The target was a DUF1858 domain-containing protein from a Candidatus Woesearchaeota archaeon, possibly represented by a single domain. Its binding site was a methionine-rich surface of helices and loops, faced by the two helices of a 71-residue minibinder.

Target sequence: MENEPKIKANKGMSFFELIEKFPQSTEILQNNGLHCMGCMMAKVESVEQGCKMHGMDDAQIDKMIEEINGEVPNKKTDN

Starting binder: SKLRRVRRQLRLQRRYYRELPRRVLREEYARENGGRLPSDAEINRMVDRYFEENREYFREMGRVVVRRILN

Computed backbone of the complex, before any changes:
Amino acid sequence: MENEPKIKANKGMSFFELIEKFPQSTEILQNNGLHCMGCMMAKVESVEQGCKMHGMDDAQIDKMIEEINGEVPNKKTDN
Amino acid sequence: SKLRRVRRQLRLQRRYYRELPRRVLREEYARENGGRLPSDAEINRMVDRYFEENREYFREMGRVVVRRILN
């Protein structure tokens, strides 16, 4: 049951899959100007394609995905 | 120029977001109608309604593109 391999977010996921599997992504998407709407397009539109249609390049998309996965260690302010 | 890039990107965005909801709405219709696909008139009406119901979302997407290219 809890032996499932952990998957990471990737830009090939639909927005719906991304938000469903990684709820923290909603805020990160909004910060990148990708407002989640309750429309059916989120179920089929890939994150990569939607980001490109919003004017993001590959580097910006990859950085966003890294943030969702917790892989962007700009700074740790745990104090 | 940056204005030409903005206009091209907005045209691509409008074209893409016309085709994507068309696919989704066709799939939903078929699921609810025993596999039958909507006619062209039916699907066009469904897509037009979808855009009207989501006008603010599509306007915001356009603004994000403009902001990104001008930066």

All structures and outcomes described here were computed, and none was measured in a laboratory. Each round was compared with the parent sequence, meaning the best design up to that point.

## Round 1

The binder's first helix received arginine in place of Tyr16, histidine in place of Tyr17 and isoleucine in place of Pro21. Both tyrosines had rested against target Glu45 and Met53, Tyr17 hydrogen-bonding to the glutamate, while the proline had met target Met41. As a result of these replacements, predicted affinity decreased. The variant could not be placed reliably. Lost aromatic packing was a plausible cause, though no replacement was isolated.

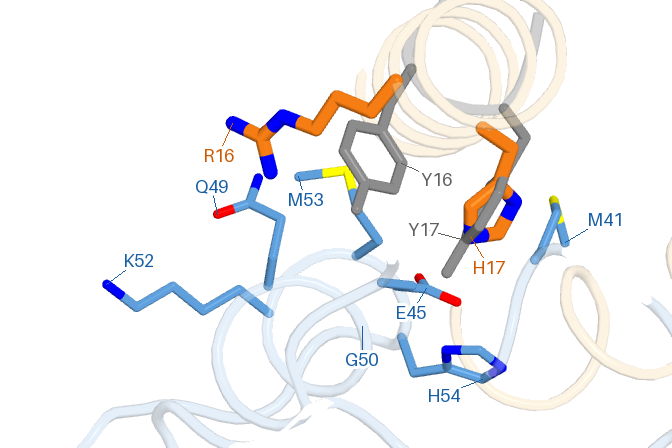
Arginine and histidine (orange) in place of Tyr16 and Tyr17 (gray), overlaid on the parent's pose near target Glu45, Gln49 and Met53 (blue). In every panel, a dashed line is a polar contact in that particular model; a bond that most other predictions lack is treated as absent in the text.

## Round 2

Histidine was tried in place of binder Gln13, which had hydrogen-bonded to the backbone of target Met53. With this replacement, recognition of the target was expected to continue essentially unaltered. The binding geometry was uncertain, leaving the bond's fate unknown, and glutamine stayed.

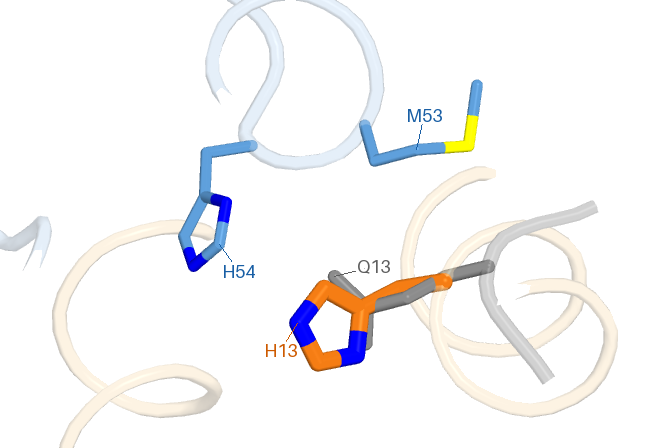
Histidine in place of Gln13, beside target Met53 and His54.

## Round 3

The second helix received leucine in place of Val64, which had lain against target Gly33. Predicted binding by this variant resembled that of the parent sequence. No dependable arrangement emerged to show where the larger side chain went, and it was not kept.

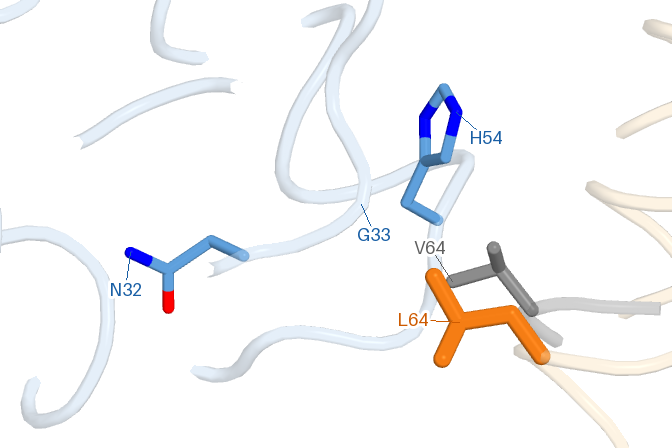
Leucine in place of Val64, near target Asn32, Gly33 and His54.

## Round 4

Alanine was put in place of binder Tyr57, which had covered target His35 and Met37. Modelled binding was flat against the parent sequence. Alanine still reached Met37, and binder Tyr50 gained a hydrogen bond to that residue's backbone, perhaps offsetting the missing ring. The parent was retained.

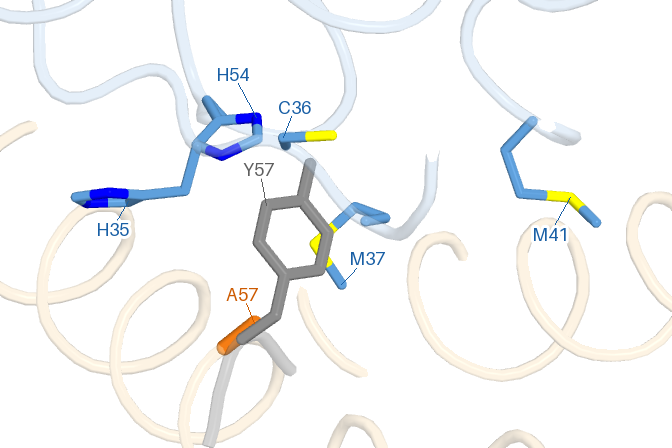
Alanine in place of Tyr57, near target His35, Cys36 and Met37.

## Round 5

The first helix received alanine in place of Pro21, which had sat against target Met41. As a result, predicted affinity increased, and the variant became the parent sequence. Alanine only grazed Met41, binder Tyr50 gained contact with target Met40, and binder Gln9 lost its hydrogen bond to the target's Met53 backbone. Because proline lacks the amide hydrogen used in helical bonding, its removal may have let the helix settle more favorably.

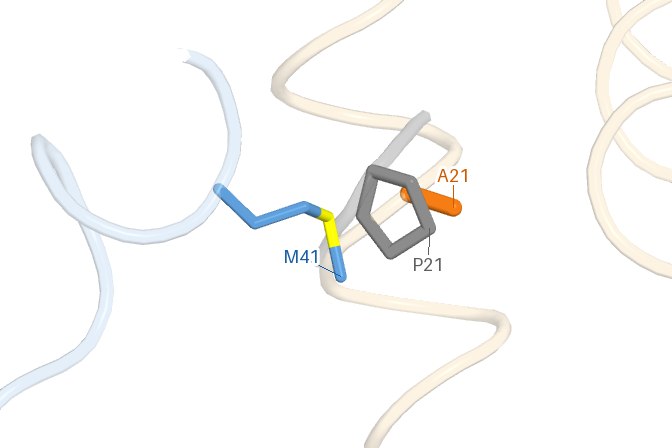
Alanine in place of Pro21, beside target Met41.

## Round 6

The binder received tyrosine in place of Leu12, asparagine in place of Tyr17 and serine in place of Tyr57. Leu12 had brushed target Met53, Tyr17 had engaged target Glu45 and Met53, and Tyr57 had lain on target Cys36 and Met37. Recognition was predicted to deteriorate sharply, and no reliable pose was found. Since position 57 had tolerated losing its ring earlier, suspicion fell more on shortening residue 17 or enlarging residue 12.

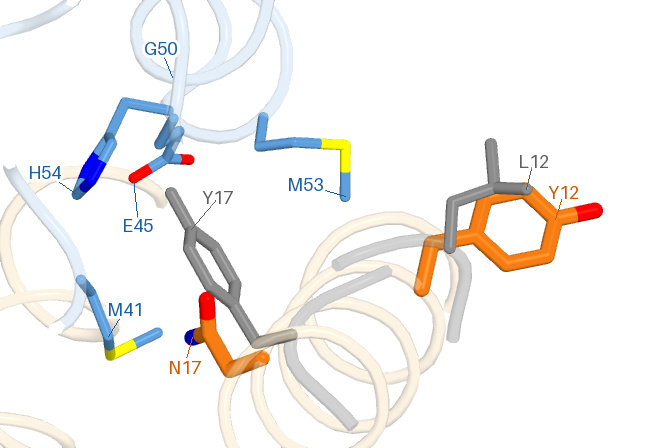
Tyrosine in place of Leu12 and asparagine in place of Tyr17, near target Glu45 and Met53.

## Round 7

Glutamate was introduced in place of binder Arg23, serine in place of Val64 and phenylalanine in place of Val65. Arg23 had skimmed target Val44, Val64 had lightly met target Gly33 and His54, and Val65 had pressed against that histidine. Computed binding by the variant trailed that of the parent sequence. Phenylalanine reached target His54 and Gly55, but neither glutamate nor serine held a lasting contact. Added negative charge in the vicinity of target Glu45 may have contributed.

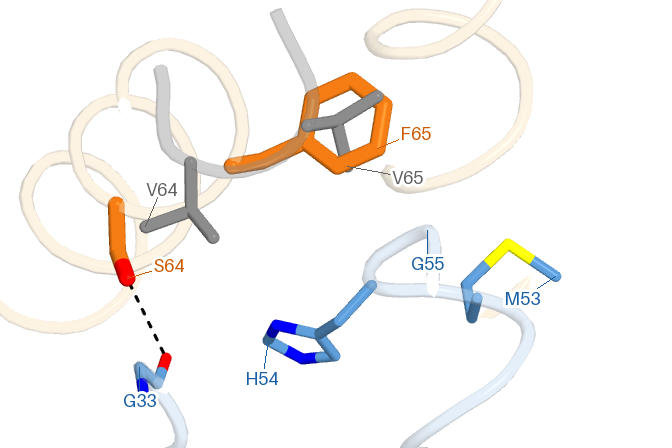
Serine in place of Val64 and phenylalanine in place of Val65, near target Gly33, His54 and Gly55.

## Round 8

The binder received tryptophan in place of Val24, isoleucine in place of Tyr50 and serine in place of Arg68. Val24 had contacted target Met40 and Val44, Tyr50 had covered target Met40 and Met41, and Arg68 had hydrogen-bonded to the target backbone at Asn32 and His54. Predicted binding was far down against the parent sequence. With the pose unresolved, crowding by tryptophan, lost aromatic packing and serine's short reach all remained possible causes.

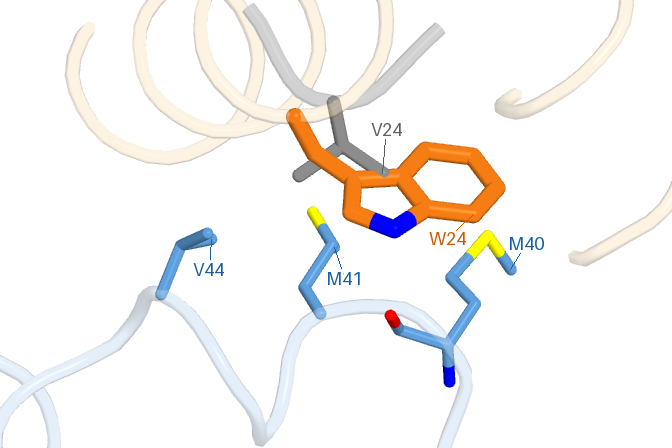
Tryptophan in place of Val24, near target Met40, Met41 and Val44.

## Round 9

The second helix received alanine in place of Met61, which had leaned on target His54. As a result, modelled affinity increased, and the replacement was carried forward. Alanine kept the His54 contact, now shared more fully by binder Val64. Binder Tyr16 gained a hydrogen bond to target Glu45, while binder Tyr17 left target Met53. The smaller side chain probably let the helix sit more closely against the histidine.

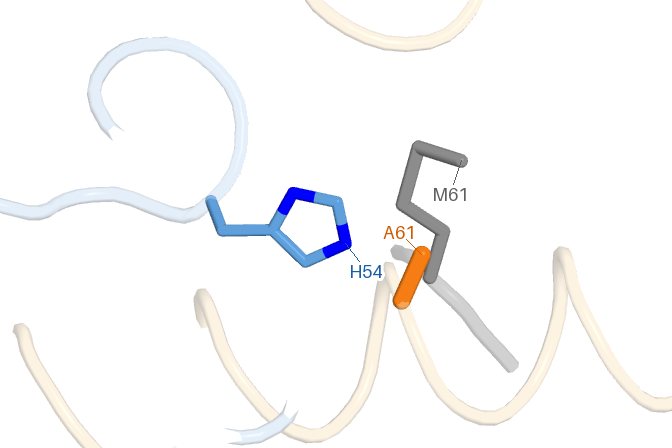
Alanine in place of Met61, beside target His54.

## Round 10

Methionine was tried in place of binder Leu20, which had spanned target Met41, Val44 and Glu45. With this replacement, recognition was expected to deteriorate. Methionine no longer engaged Val44, suggesting that branched leucine filled this patch better than a flexible, unbranched chain.

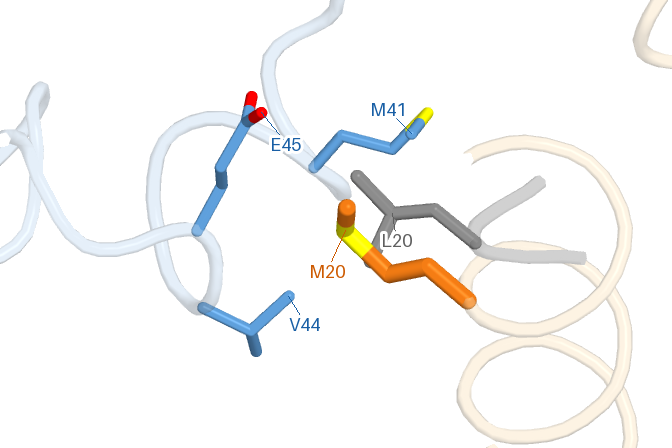
Methionine in place of Leu20, near target Met41, Val44 and Glu45.

## Round 11

The first helix received tyrosine in place of Arg31, which had made no persistent contact with the target. Predicted binding by this variant resembled that of the parent sequence. Tyrosine also found no partner, consistent with a position outside the interface, and was not retained.

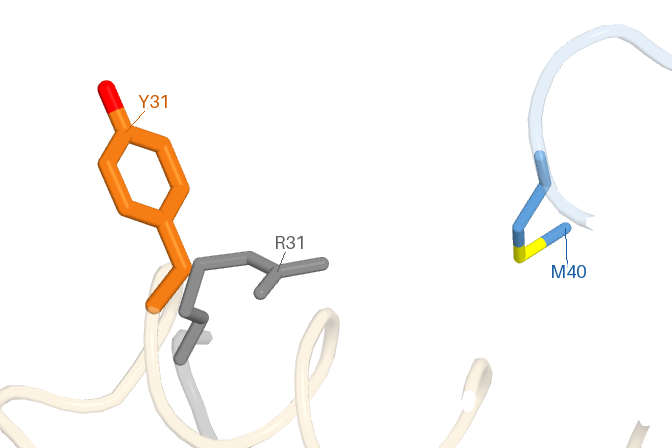
Tyrosine in place of Arg31, shown with target Met40.

## Round 12

The binder received leucine in place of Gln9, lysine in place of Leu12 and threonine in place of Val64. Gln9 had hydrogen-bonded to the backbone of target Lys52, Leu12 had grazed target Met53, and Val64 had contacted target Gly33 and His54. Computed binding was up against the parent sequence, and all three replacements were adopted. Leucine brushed target Lys52, Met53 and Gly55, lysine skimmed Met53, and threonine kept only His54. These contacts did not explain the gain.

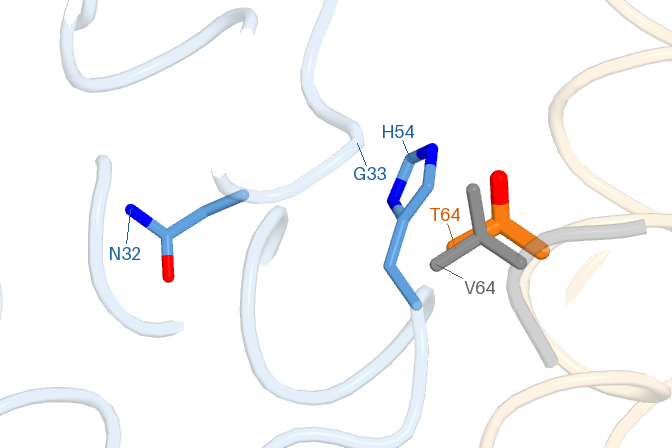
Threonine in place of Val64, near target Asn32, Gly33 and His54.

## Round 13

Valine was put in place of both Leu20 and Leu25 of the binder, and leucine in place of Glu60. Leu20 had bridged target Met41, Val44 and Glu45, Leu25 had rested on target Met40, and Glu60 had just reached target His35. As a result of these replacements, predicted affinity decreased greatly. Binder Val20 retained only Met41 and Val25 scarcely met Met40, although Leu60 settled against His35. The shorter side chains probably left the hydrophobic patch underfilled.

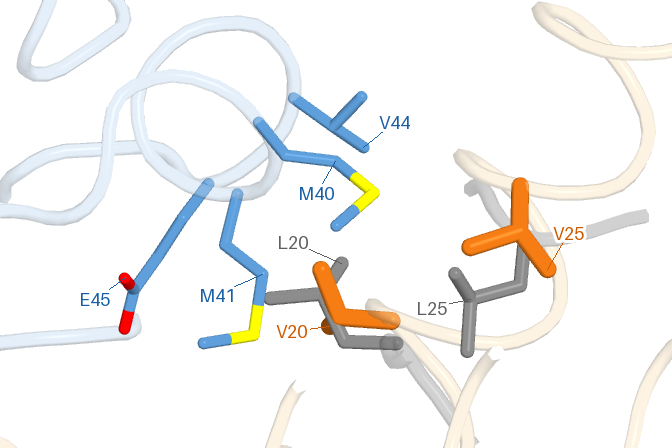
Valines in place of Leu20 and Leu25, near target Met40, Met41, Val44 and Glu45.

## Round 14

The first helix received tyrosine in place of Leu9, phenylalanine in place of Tyr16 and alanine in place of Val24. Leu9 had skimmed target Lys52, Met53 and Gly55, Tyr16 had hydrogen-bonded to target Glu45, and Val24 had nestled among target Met40, Met41 and Val44. Recognition was predicted to deteriorate severely. Phenylalanine preserved the ring's packing but lacked the hydroxyl for the bond, and alanine reached only Met40. Either loss may have outweighed the packing gained by binder Tyr9 on target Gly55 and binder Tyr17 on target Met53.

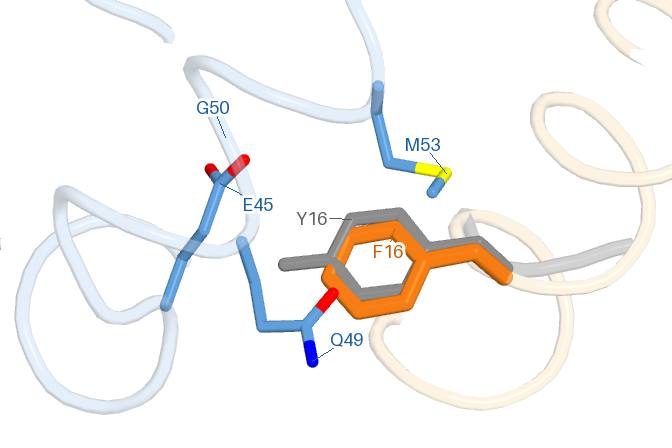
Phenylalanine in place of Tyr16, near target Glu45, Gln49 and Met53.

## Round 15

Arginine was tried in place of binder Gln13, still hydrogen-bonded to the backbone of target Met53. Modelled binding by this variant trailed far behind that of the parent sequence. Arginine kept the bond and lay along Met53, but binder Tyr17 and Ala61 lost target His54, and binder Arg23 lost a hydrogen bond to the target's Val44 backbone. Accommodating the long, charged side chain may have shifted the binder.

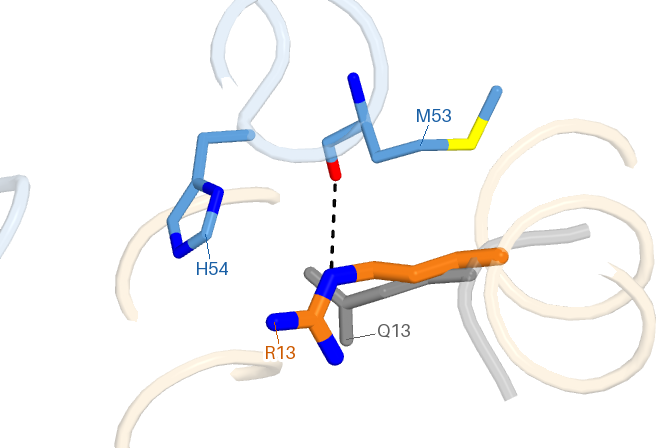
Arginine in place of Gln13, beside target Met53 and His54.

## Round 16

The second helix received lysine in place of Glu60, which had lightly touched target His35. Predicted binding was flat against the parent sequence, which was retained. Lysine lay against His35, while binder Arg23 lost its bond to the target's Val44 backbone. Charge at position 60 appeared to matter little.

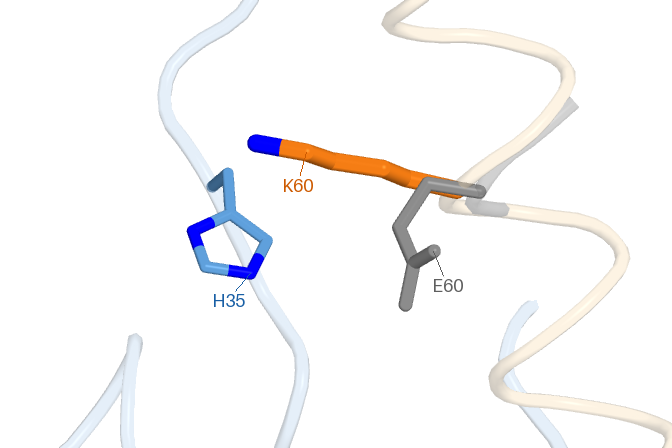
Lysine in place of Glu60, beside target His35.

## Final design and target preferences

The best design came from round 12 and was predicted to bind far better than the start, with a confidently modelled interface. It carried Leu9, Lys12, Ala21, Ala61 and Thr64.

Final binder: SKLRRVRRLLRKQRRYYRELARRVLREEYARENGGRLPSDAEINRMVDRYFEENREYFREAGRTVVRRILN

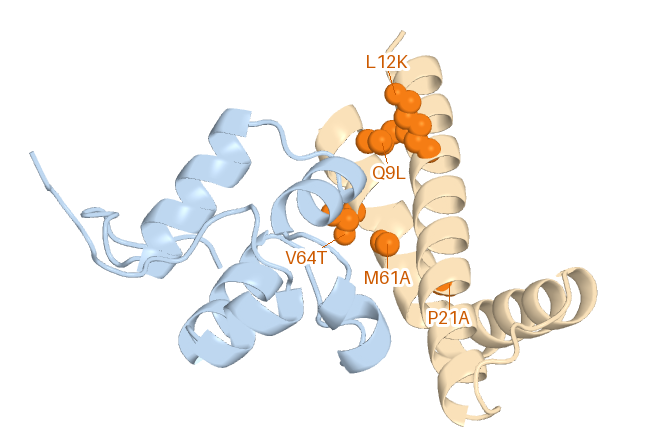
The final complex, with the target pale blue, the binder pale orange and side chains differing from the start as orange spheres.

The predictions favored hydrophobic cover over target Met40, Met41 and Val44, supplied by binder Leu20, Val24, Leu25 and Tyr50, with the clearest evidence for leucine at 20. They also favored tyrosines at binder positions 16 and 17, both hydrogen-bonded to target Glu45. Binder Gln13 and Arg68 donated hydrogen bonds to the target backbone, while Thr64 and Val65 flanked target His54. Alanine was preferred to proline at binder position 21 and to methionine at 61, whereas positions 31, 57 and 60 tolerated the single replacements tried.

The predictions argued against arginine at binder position 13 and methionine at 20. On the weaker evidence of combined replacements, they also discouraged shortening binder residues 20, 24 and 25 or giving up the tyrosines facing target Glu45.